# Sequence changes in an antibody Fv modelled against CcmA

The target is the bacterial integral membrane protein CcmA, involved in cell shape determination.

Target sequence: MAKKDDFFKMGSQETVIGHTVKLKGNLKSQHDIVIDGELTGDIDSESTVTIGHGAIVSAGIKAKNVVISGNLEGDIDAEISVEITQTGKVLGNIKSASLSIDAGAFFEGQSSMKGTKEPPLKTAAEVQNKDNDIKPFFE

Starting Fv (heavy chain H:, light chain L:, each numbered sequentially): VH: EVQLVESGGGLVQPGGSLRLSCAASGFNITFFRIHWVRQAPGKGLEWVGWIYLDKGLTDYADSVKGRFTISADTSKNTAYLQMNSLRAEDTAVYYCARITYSTSYWGQGTLVTVSS VL: DIQMTQSPSSLSASVGDRVTITCRASQDVYKWLAWYQQKPGKAPKLLIYSADKLGSGVPSRFSGSGSGTDFTLTISSLQPEDFATYYCQQRLDLPLTFGQGTKVEIK

Backbone model:
Amino acid sequence: MAKKDDFFKMGSQETVIGHTVKLKGNLKSQHDIVIDGELTGDIDSESTVTIGHGAIVSAGIKAKNVVISGNLEGDIDAEISVEITQTGKVLGNIKSASLSIDAGAFFEGQSSMKGTKEPPLKTAAEVQNKDNDIKPFFE
Amino acid sequence: EVQLVESGGGLVQPGGSLRLSCAASGFNITFFRIHWVRQAPGKGLEWVGWIYLDKGLTDYADSVKGRFTISADTSKNTAYLQMNSLRAEDTAVYYCARITYSTSYWGQGTLVTVSS
Amino acid sequence: DIQMTQSPSSLSASVGDRVTITCRASQDVYKWLAWYQQKPGKAPKLLIYSADKLGSGVPSRFSGSGSGTDFTLTISSLQPEDFATYYCQQRLDLPLTFGQGTKVEIK
């Protein structure tokens, strides 16, 4: 007898922040989190985080999967996948096993694959010797 | 490369008006929050306001709300700070800045002096 | 509004010294705190974002720590070029607010 089946009078549990909500703080859930409003803070889910089309989010995100259709400023650490849909905009760094960027999406930041080869060490001394020379790794 | 250059500062009498410009290069201002931050002589930094053209959003510090207006001209890739009903306490170096989660790019600042 | 209070307002130290500057927020800002360095006549430069992450091109002698309401900027071995004023800034809520600044003078 599966105990999780005993509570299925309503699909999966999820947290939804509606489009009129402005939230400052952290969200942590074992389930899906959907942000359609404004949020500043950190988001930690064991499942999928969705940044809806009209959302304005400034957050570090840790999740299994992340789907971005709105505006996100922050770093993403996804166990499996990140998808930036046609309307999505991400400013920040992405770590994931898979990254999909639809035509029309905007991304400015670095992406690294989990379990990929480490980039060669590009002389840490050069970086330190150029203390005010800011060169984004993207453009 | 990302650059921001402010202009339009100067001397103005109390009650007067002045418009500052923030010319951006190396990026499209439409897709970034452009902030104005000021610093009175010998004092700390004070956030003035911001514009986020992509979302049609502006906001202002209470100290300038109703007197200052931030706008932009995307064809010139330039943001503006319109300052009306200026007061002596508005005397400061005014910076524009592109501030994101992990980066900030600031202009050199332009001095506004409000005195009789 | 979230008030940011820095301590000390000024200090003098020698090259090689370890310098610690603190910043306290009037309410929980989680890790949404930045540190800036400003040299005379120049615009501020980002040193630390998200409380403890090093900005691009910033020397590793700078580090940040803390979360919630209490934050610290540390310079592990002060260099002559570190003469500057340092500001914390909370980035959780509008209006964005800065600490009053800490002036570091090198003997």

All structures and effects are computed, not measured, with each effect obtained by comparing the scores of predicted interfaces.

## H:Tyr101→Thr

H:Tyr101, in CDR-H3, lies against target residues Glu73, Gly74 and Asp75. Predicted binding is weaker with threonine, and the starting Fv remains the parent sequence. The mutant cannot be placed reliably on the target, but a short, branched side chain probably fails to cover the surface spanned by the ring.

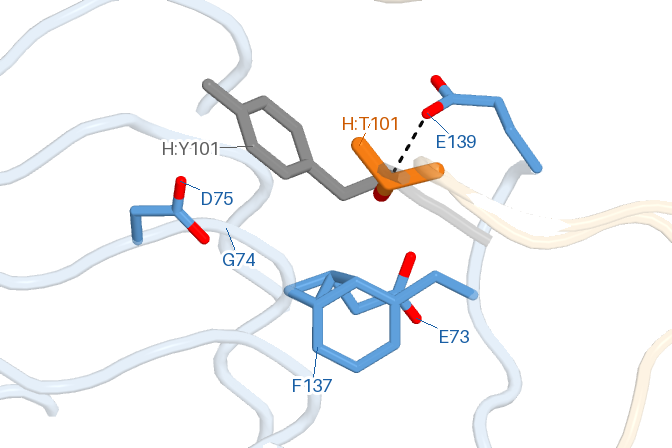
H:Tyr101→Thr near target Glu73, Gly74 and Asp75, with the old side chain in gray, the new one in orange and target residues in blue. Each close-up shows one of several predicted models, with close polar atoms joined by dashes; some don't hold up in repeat predictions, and the text doesn't count them.

## H:Tyr101→Asn/L:Asp93→Gly

The same tyrosine is replaced together with L:Asp93, a CDR-L3 residue that forms a salt bridge with target Lys24. Predicted affinity decreases sharply, and neither change is kept. No dependable binding geometry emerges. Losing both an aromatic surface and a charge pair is a plausible cause, although their shares cannot be separated.

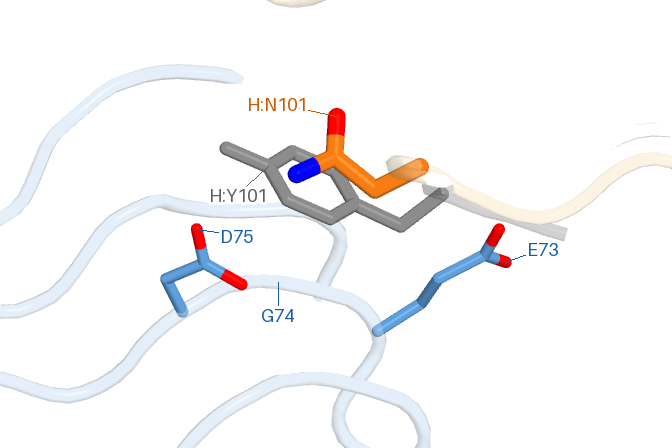
H:Tyr101→Asn beside target Glu73, Gly74 and Asp75.

## H:Leu57→Ala/L:Leu92→Arg

H:Leu57 in CDR-H2 only grazes the target's Ile56, while L:Leu92 in CDR-L3 rests against its Thr40. This mutant is far inferior by the score and is discarded. Its placement is also uncertain. Arginine may be unwelcome near target Lys24, but a contribution from the alanine cannot be excluded.

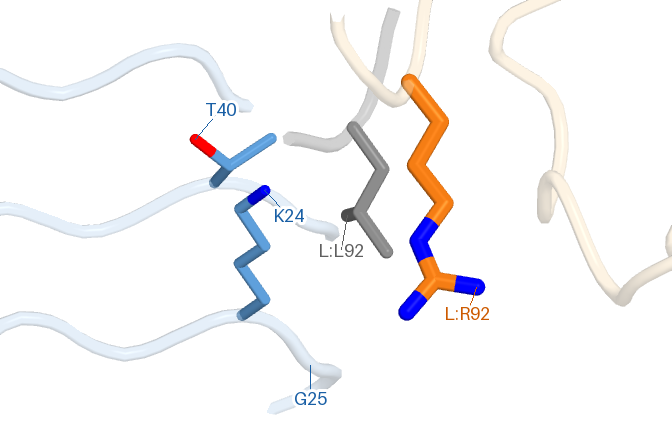
L:Leu92→Arg with target Lys24, Gly25 and Thr40.

## H:Arg33→Tyr

In CDR-H1, H:Arg33 makes a salt bridge with target Glu73. The modelled interaction gets much weaker with tyrosine, so arginine stays. Although the model settles on no reliable arrangement, a neutral ring cannot reproduce the charge pair, which likely accounts for the loss.

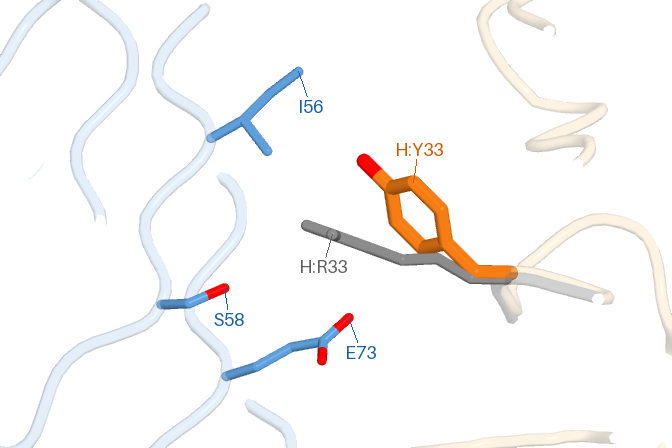
H:Arg33→Tyr overlaid on the parent complex, with target Ile56, Ser58 and Glu73.

## H:Phe32→Met/L:Tyr30→Phe

H:Phe32 in CDR-H1 contacts Leu91, Phe106 and Glu108 of the target, and L:Tyr30 in CDR-L1 contacts its Gly25 and Asn26. Predicted binding is stronger, and this mutant becomes the parent sequence.

The methionine retains the hydrophobic partners Leu91 and Phe106, while L:Phe30 touches only Gly25. H:Phe31 now lies against target Lys89 and Phe106, and H:Arg33 gains a hydrogen bond to target Ser58, although H:Phe31 and H:Tyr52 lose theirs to Lys89. This repacking may underlie the gain, which cannot be assigned to either change alone.

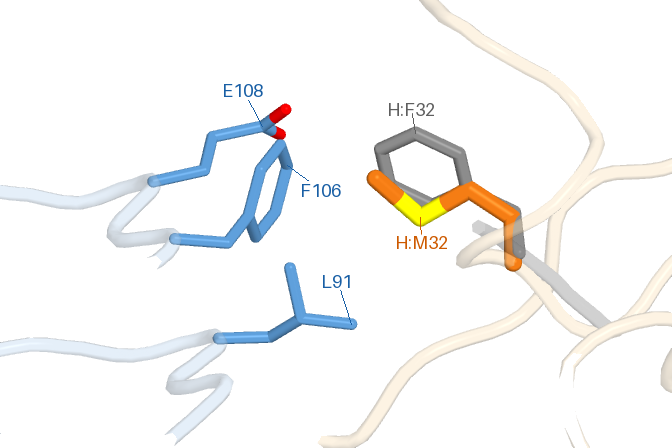
H:Phe32→Met against target Leu91, Phe106 and Glu108.

## H:Met32→Arg

H:Met32 sits against the nonpolar side chains of target Leu91 and Phe106. With arginine, predicted affinity decreases, and the parent sequence is retained. The new residue keeps these contacts and adds a salt bridge to target Glu108, while H:Tyr101 trades target Glu73 for Gly60. The added charge pair may not repay the cost of removing water from a charged group beside a hydrophobic patch.

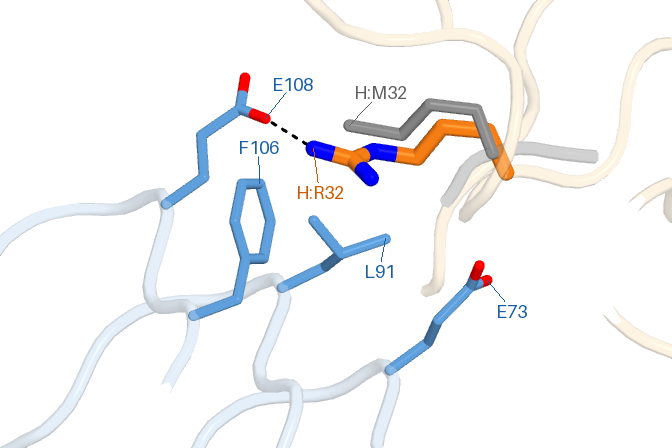
H:Met32→Arg among target Glu73, Leu91, Phe106 and Glu108.

## H:Tyr52→Val

H:Tyr52 in CDR-H2 is hydrogen-bonded to target Asn71. The valine mutant is superior by the score and is carried forward. Valine itself scarcely reaches target Ile56 and Asn71, and H:Asp54, H:Lys55 and H:Tyr101 give up some packing. However, H:Arg33 gains hydrogen bonds to the target's Val57 backbone and to Asn71, including its backbone. In this sequence, removing the ring appears to give the arginine room to engage more fully.

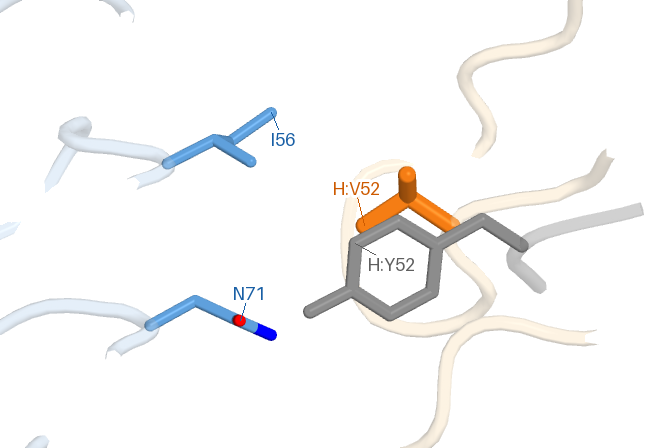
H:Tyr52→Val near target Ile56 and Asn71.

## L:Asp93→Glu

This change lengthens the acidic residue paired with target Lys24 by a methylene group. The modelled interaction gets weaker, and aspartate is kept. Both the salt bridge and the packing with Lys24 persist, so the contacts do not explain the decline. The greater flexibility of glutamate is one possible cost.

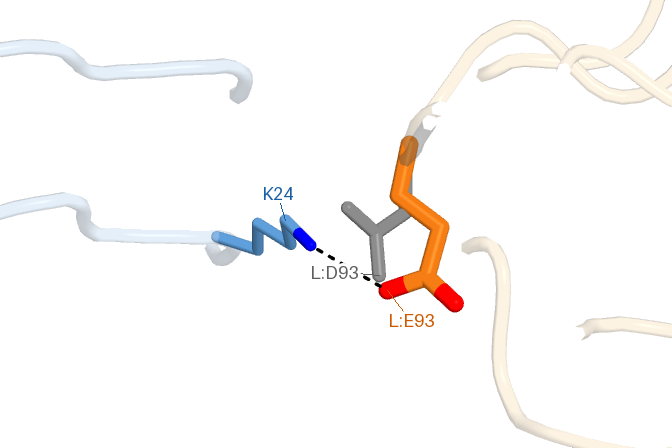
L:Asp93→Glu facing target Lys24.

## L:Trp32→Gln

L:Trp32 in CDR-L1 covers target Thr40, Gly41, Ser58 and Ala59. Predicted affinity increases with glutamine, making this mutant the parent sequence. Glutamine touches only Gly41, and H:Leu57 loses contact with target Ile56. Meanwhile, H:Tyr101 reaches target Ala59 and Gly60 and forms a hydrogen bond with Asp42. The bulky indole may have been keeping CDR-H3 from this part of the strands.

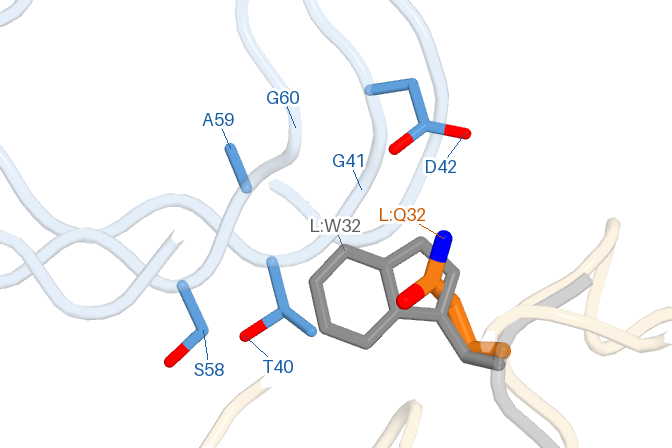
L:Trp32→Gln with target Thr40, Gly41, Asp42, Ser58, Ala59 and Gly60.

## H:Phe31→Asn

H:Phe31 in CDR-H1 leans against target Lys89 and Phe106. Predicted binding is essentially unchanged, and the parent sequence stands. Asparagine contacts the same residues and adds a hydrogen bond to Lys89, which may offset the smaller nonpolar surface.

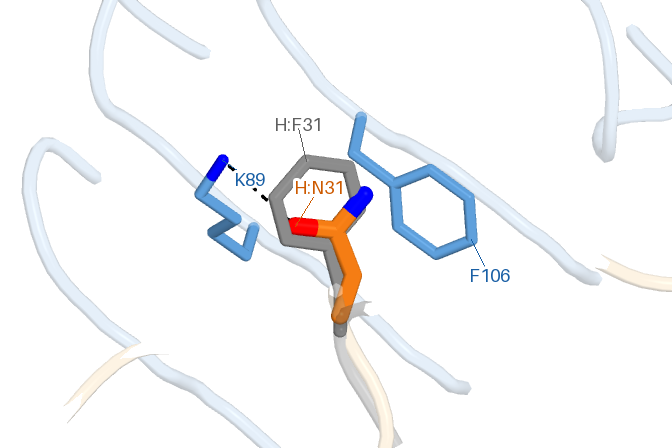
H:Phe31→Asn between target Lys89 and Phe106.

## H:Arg33→Met/L:Asp93→Trp

In the parent sequence, H:Arg33 pairs with target Glu73 and forms hydrogen bonds to Ser58, Asn71 and the Val57 backbone. L:Asp93 pairs with target Lys24. The mutant is markedly inferior by the score and is dropped. Methionine still touches Glu73 and tryptophan Lys24, but the salt bridges and the arginine's hydrogen bonds disappear. A new hydrogen bond from L:Tyr49 to target Asp75 seems insufficient to replace them.

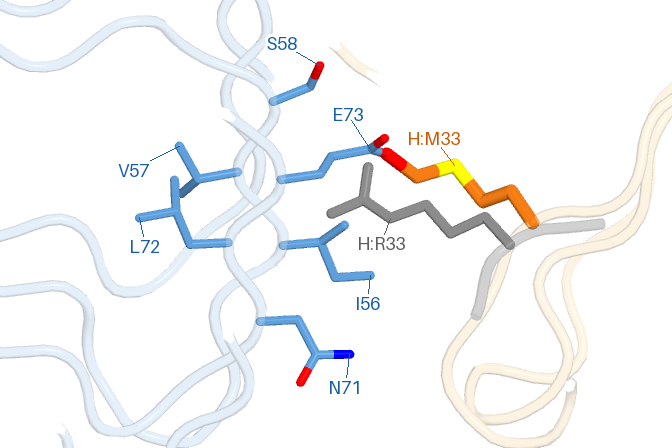
H:Arg33→Met near target Val57, Ser58, Asn71 and Glu73.

## H:Met32→Phe/H:Val52→Tyr

H:Met32 contacts target Leu91 and Phe106, whereas H:Val52 only brushes target Asn71. Both revert to their starting residues, now alongside L:Phe30 and L:Gln32. The modelled interaction gets stronger, and the pair is adopted into the parent sequence.

The Fv shifts on the target. H:Phe32 adds contact with Glu108, and H:Tyr52 both touches and forms hydrogen bonds with Asn71, Glu73 and Lys89. Target Lys89 also regains its hydrogen bond to the H:Phe31 backbone and a salt bridge with H:Asp54, while H:Arg33 releases target Val57 and Ser58. Neither reversion is isolated, but the contrast with the earlier valine result suggests that the preference at H:52 depends on the surrounding sequence.

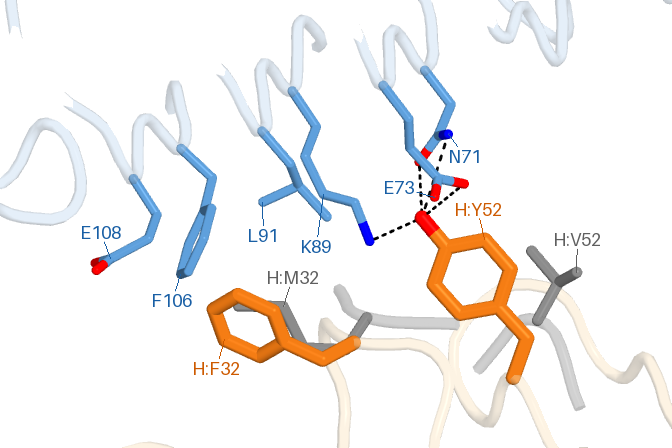
H:Met32→Phe/H:Val52→Tyr with target Asn71, Glu73, Lys89, Leu91, Phe106 and Glu108.

## H:Arg33→Tyr/L:Gln32→Met

H:Arg33 maintains its salt bridge with target Glu73, and L:Gln32 rests against target Gly41. Predicted binding is much weaker, leaving the parent sequence in place. The Fv moves, and methionine adds contact with target Thr40. H:Tyr33 touches Glu73 without a charge pair, H:Tyr52 separates from Glu73, and H:Lys55 leaves target Asn71. Given its earlier effect alone, the arginine replacement is the likelier cause.

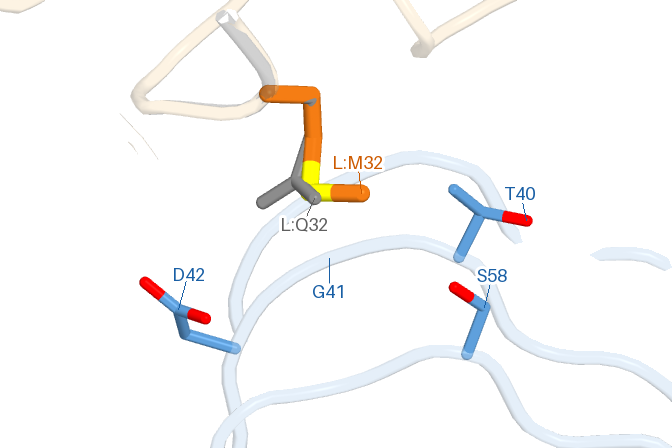
L:Gln32→Met near target Thr40, Gly41, Asp42 and Ser58.

## H:Arg33→His/H:Tyr52→Gln

Both original residues engage target Glu73, and H:Tyr52 also bonds with Asn71 and Lys89. Predicted affinity decreases substantially, and the changes are not retained. Histidine offers Glu73 a hydrogen bond in place of the salt bridge, while glutamine makes no persistent target contact. At target Asn71, H:Asp54 gains a hydrogen bond as H:Lys55 withdraws. The thinning of this polar network probably explains the loss.

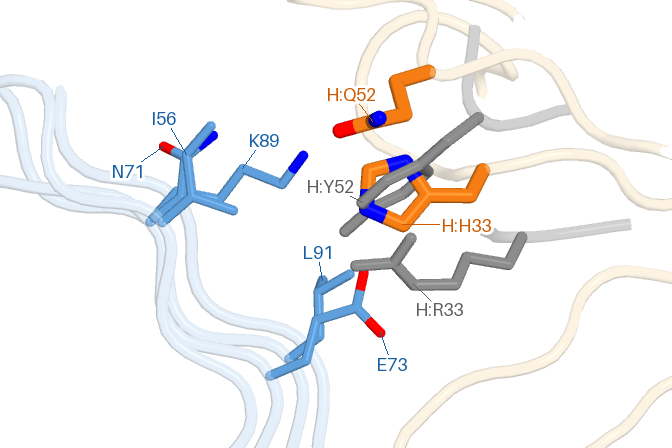
H:Arg33→His/H:Tyr52→Gln around target Asn71, Glu73 and Lys89.

## H:Phe31→Leu/H:Arg33→Tyr

H:Phe31 touches target Phe106 and bonds to Lys89 through its backbone, while H:Arg33 pairs with target Glu73. The mutant is inferior by the score and is set aside. Leucine preserves the phenylalanine's contacts, but the Glu73 salt bridge is lost, H:Tyr52 again leaves Glu73, and H:Lys55 leaves Asn71. New links from H:Asp54 to target Asn71 and from L:Lys53 to target Asp75 may soften a loss that probably stems from the arginine replacement.

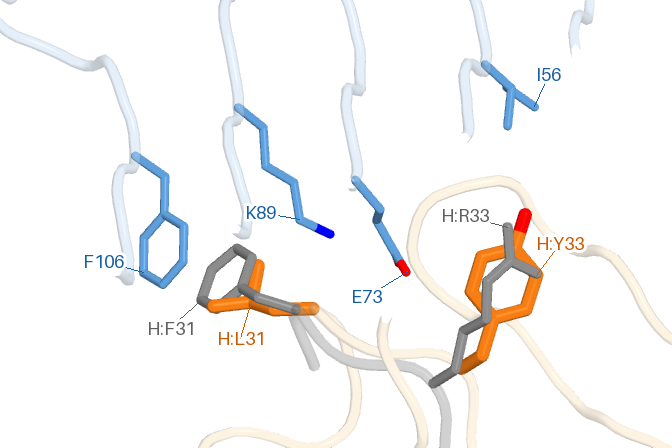
H:Phe31→Leu/H:Arg33→Tyr with target Ile56, Glu73, Lys89 and Phe106.

## L:Tyr49→Leu

The framework residue L:Tyr49 lies against target Asp75 and forms a hydrogen bond with it. The modelled interaction gets far weaker with leucine, so tyrosine remains. Leucine has no lasting target contact, and H:Tyr52 loses its hold on target Glu73, although H:Ser102 now bonds to Asp75. Tyrosine's reach and hydroxyl appear to suit this carboxylate better than a shorter, nonpolar side chain.

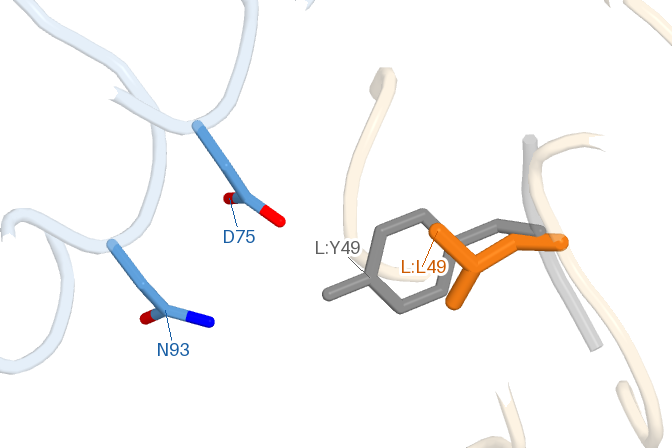
L:Tyr49→Leu near target Asp75 and Asn93.

## Final sequence and target preferences

The best design is the mutant obtained with H:Met32→Phe/H:Val52→Tyr. It differs from the starting Fv only by L:Tyr30→Phe/L:Trp32→Gln, yet its predicted binding is much stronger, and its interface is modelled with confidence.

Final Fv: VH: EVQLVESGGGLVQPGGSLRLSCAASGFNITFFRIHWVRQAPGKGLEWVGWIYLDKGLTDYADSVKGRFTISADTSKNTAYLQMNSLRAEDTAVYYCARITYSTSYWGQGTLVTVSS VL: DIQMTQSPSSLSASVGDRVTITCRASQDVFKQLAWYQQKPGKAPKLLIYSADKLGSGVPSRFSGSGSGTDFTLTISSLQPEDFATYYCQQRLDLPLTFGQGTKVEIK

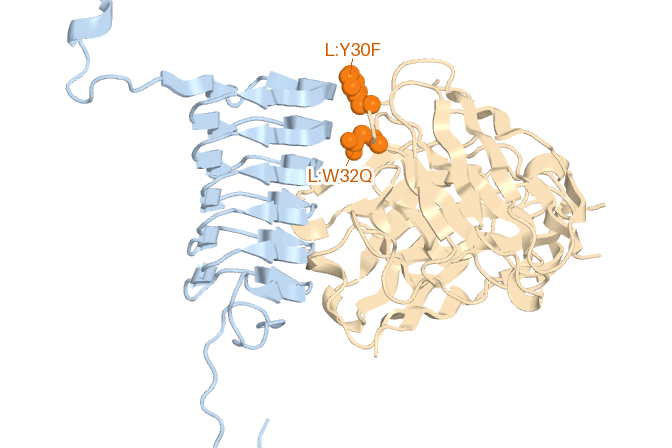
The final complex, with the target in pale blue, the Fv in pale orange and side chains that differ from the start as orange spheres.

The predictions favor a binder that matches the charges along the target's strands. The clearest preference is for arginine at H:33, opposite Glu73, since every mutant lacking it is inferior by the score. H:Asp54 pairs with target Lys89, H:Arg98 with Glu108 and L:Asp93 with Lys24, where aspartate is preferred to glutamate.

Tyrosines supply both surface and hydrogen bonds: H:Tyr101 along target Ala59, Gly60 and Glu73 to Asp75, L:Tyr49 at Asp75 and, in the final sequence, H:Tyr52 among Asn71, Glu73 and Lys89. Target Leu91 and Phe106 suit a nonpolar residue at H:32, whereas H:31 tolerates asparagine as well as phenylalanine. Near target Gly41, glutamine is favored over tryptophan at L:32, apparently leaving room for CDR-H3. L:Phe30 contacts target Gly25, though its separate effect is untested.

The predictions argue against removing the positive charge at H:33, shortening H:Tyr101 or L:Tyr49, or placing arginine at H:32, even where it adds a salt bridge.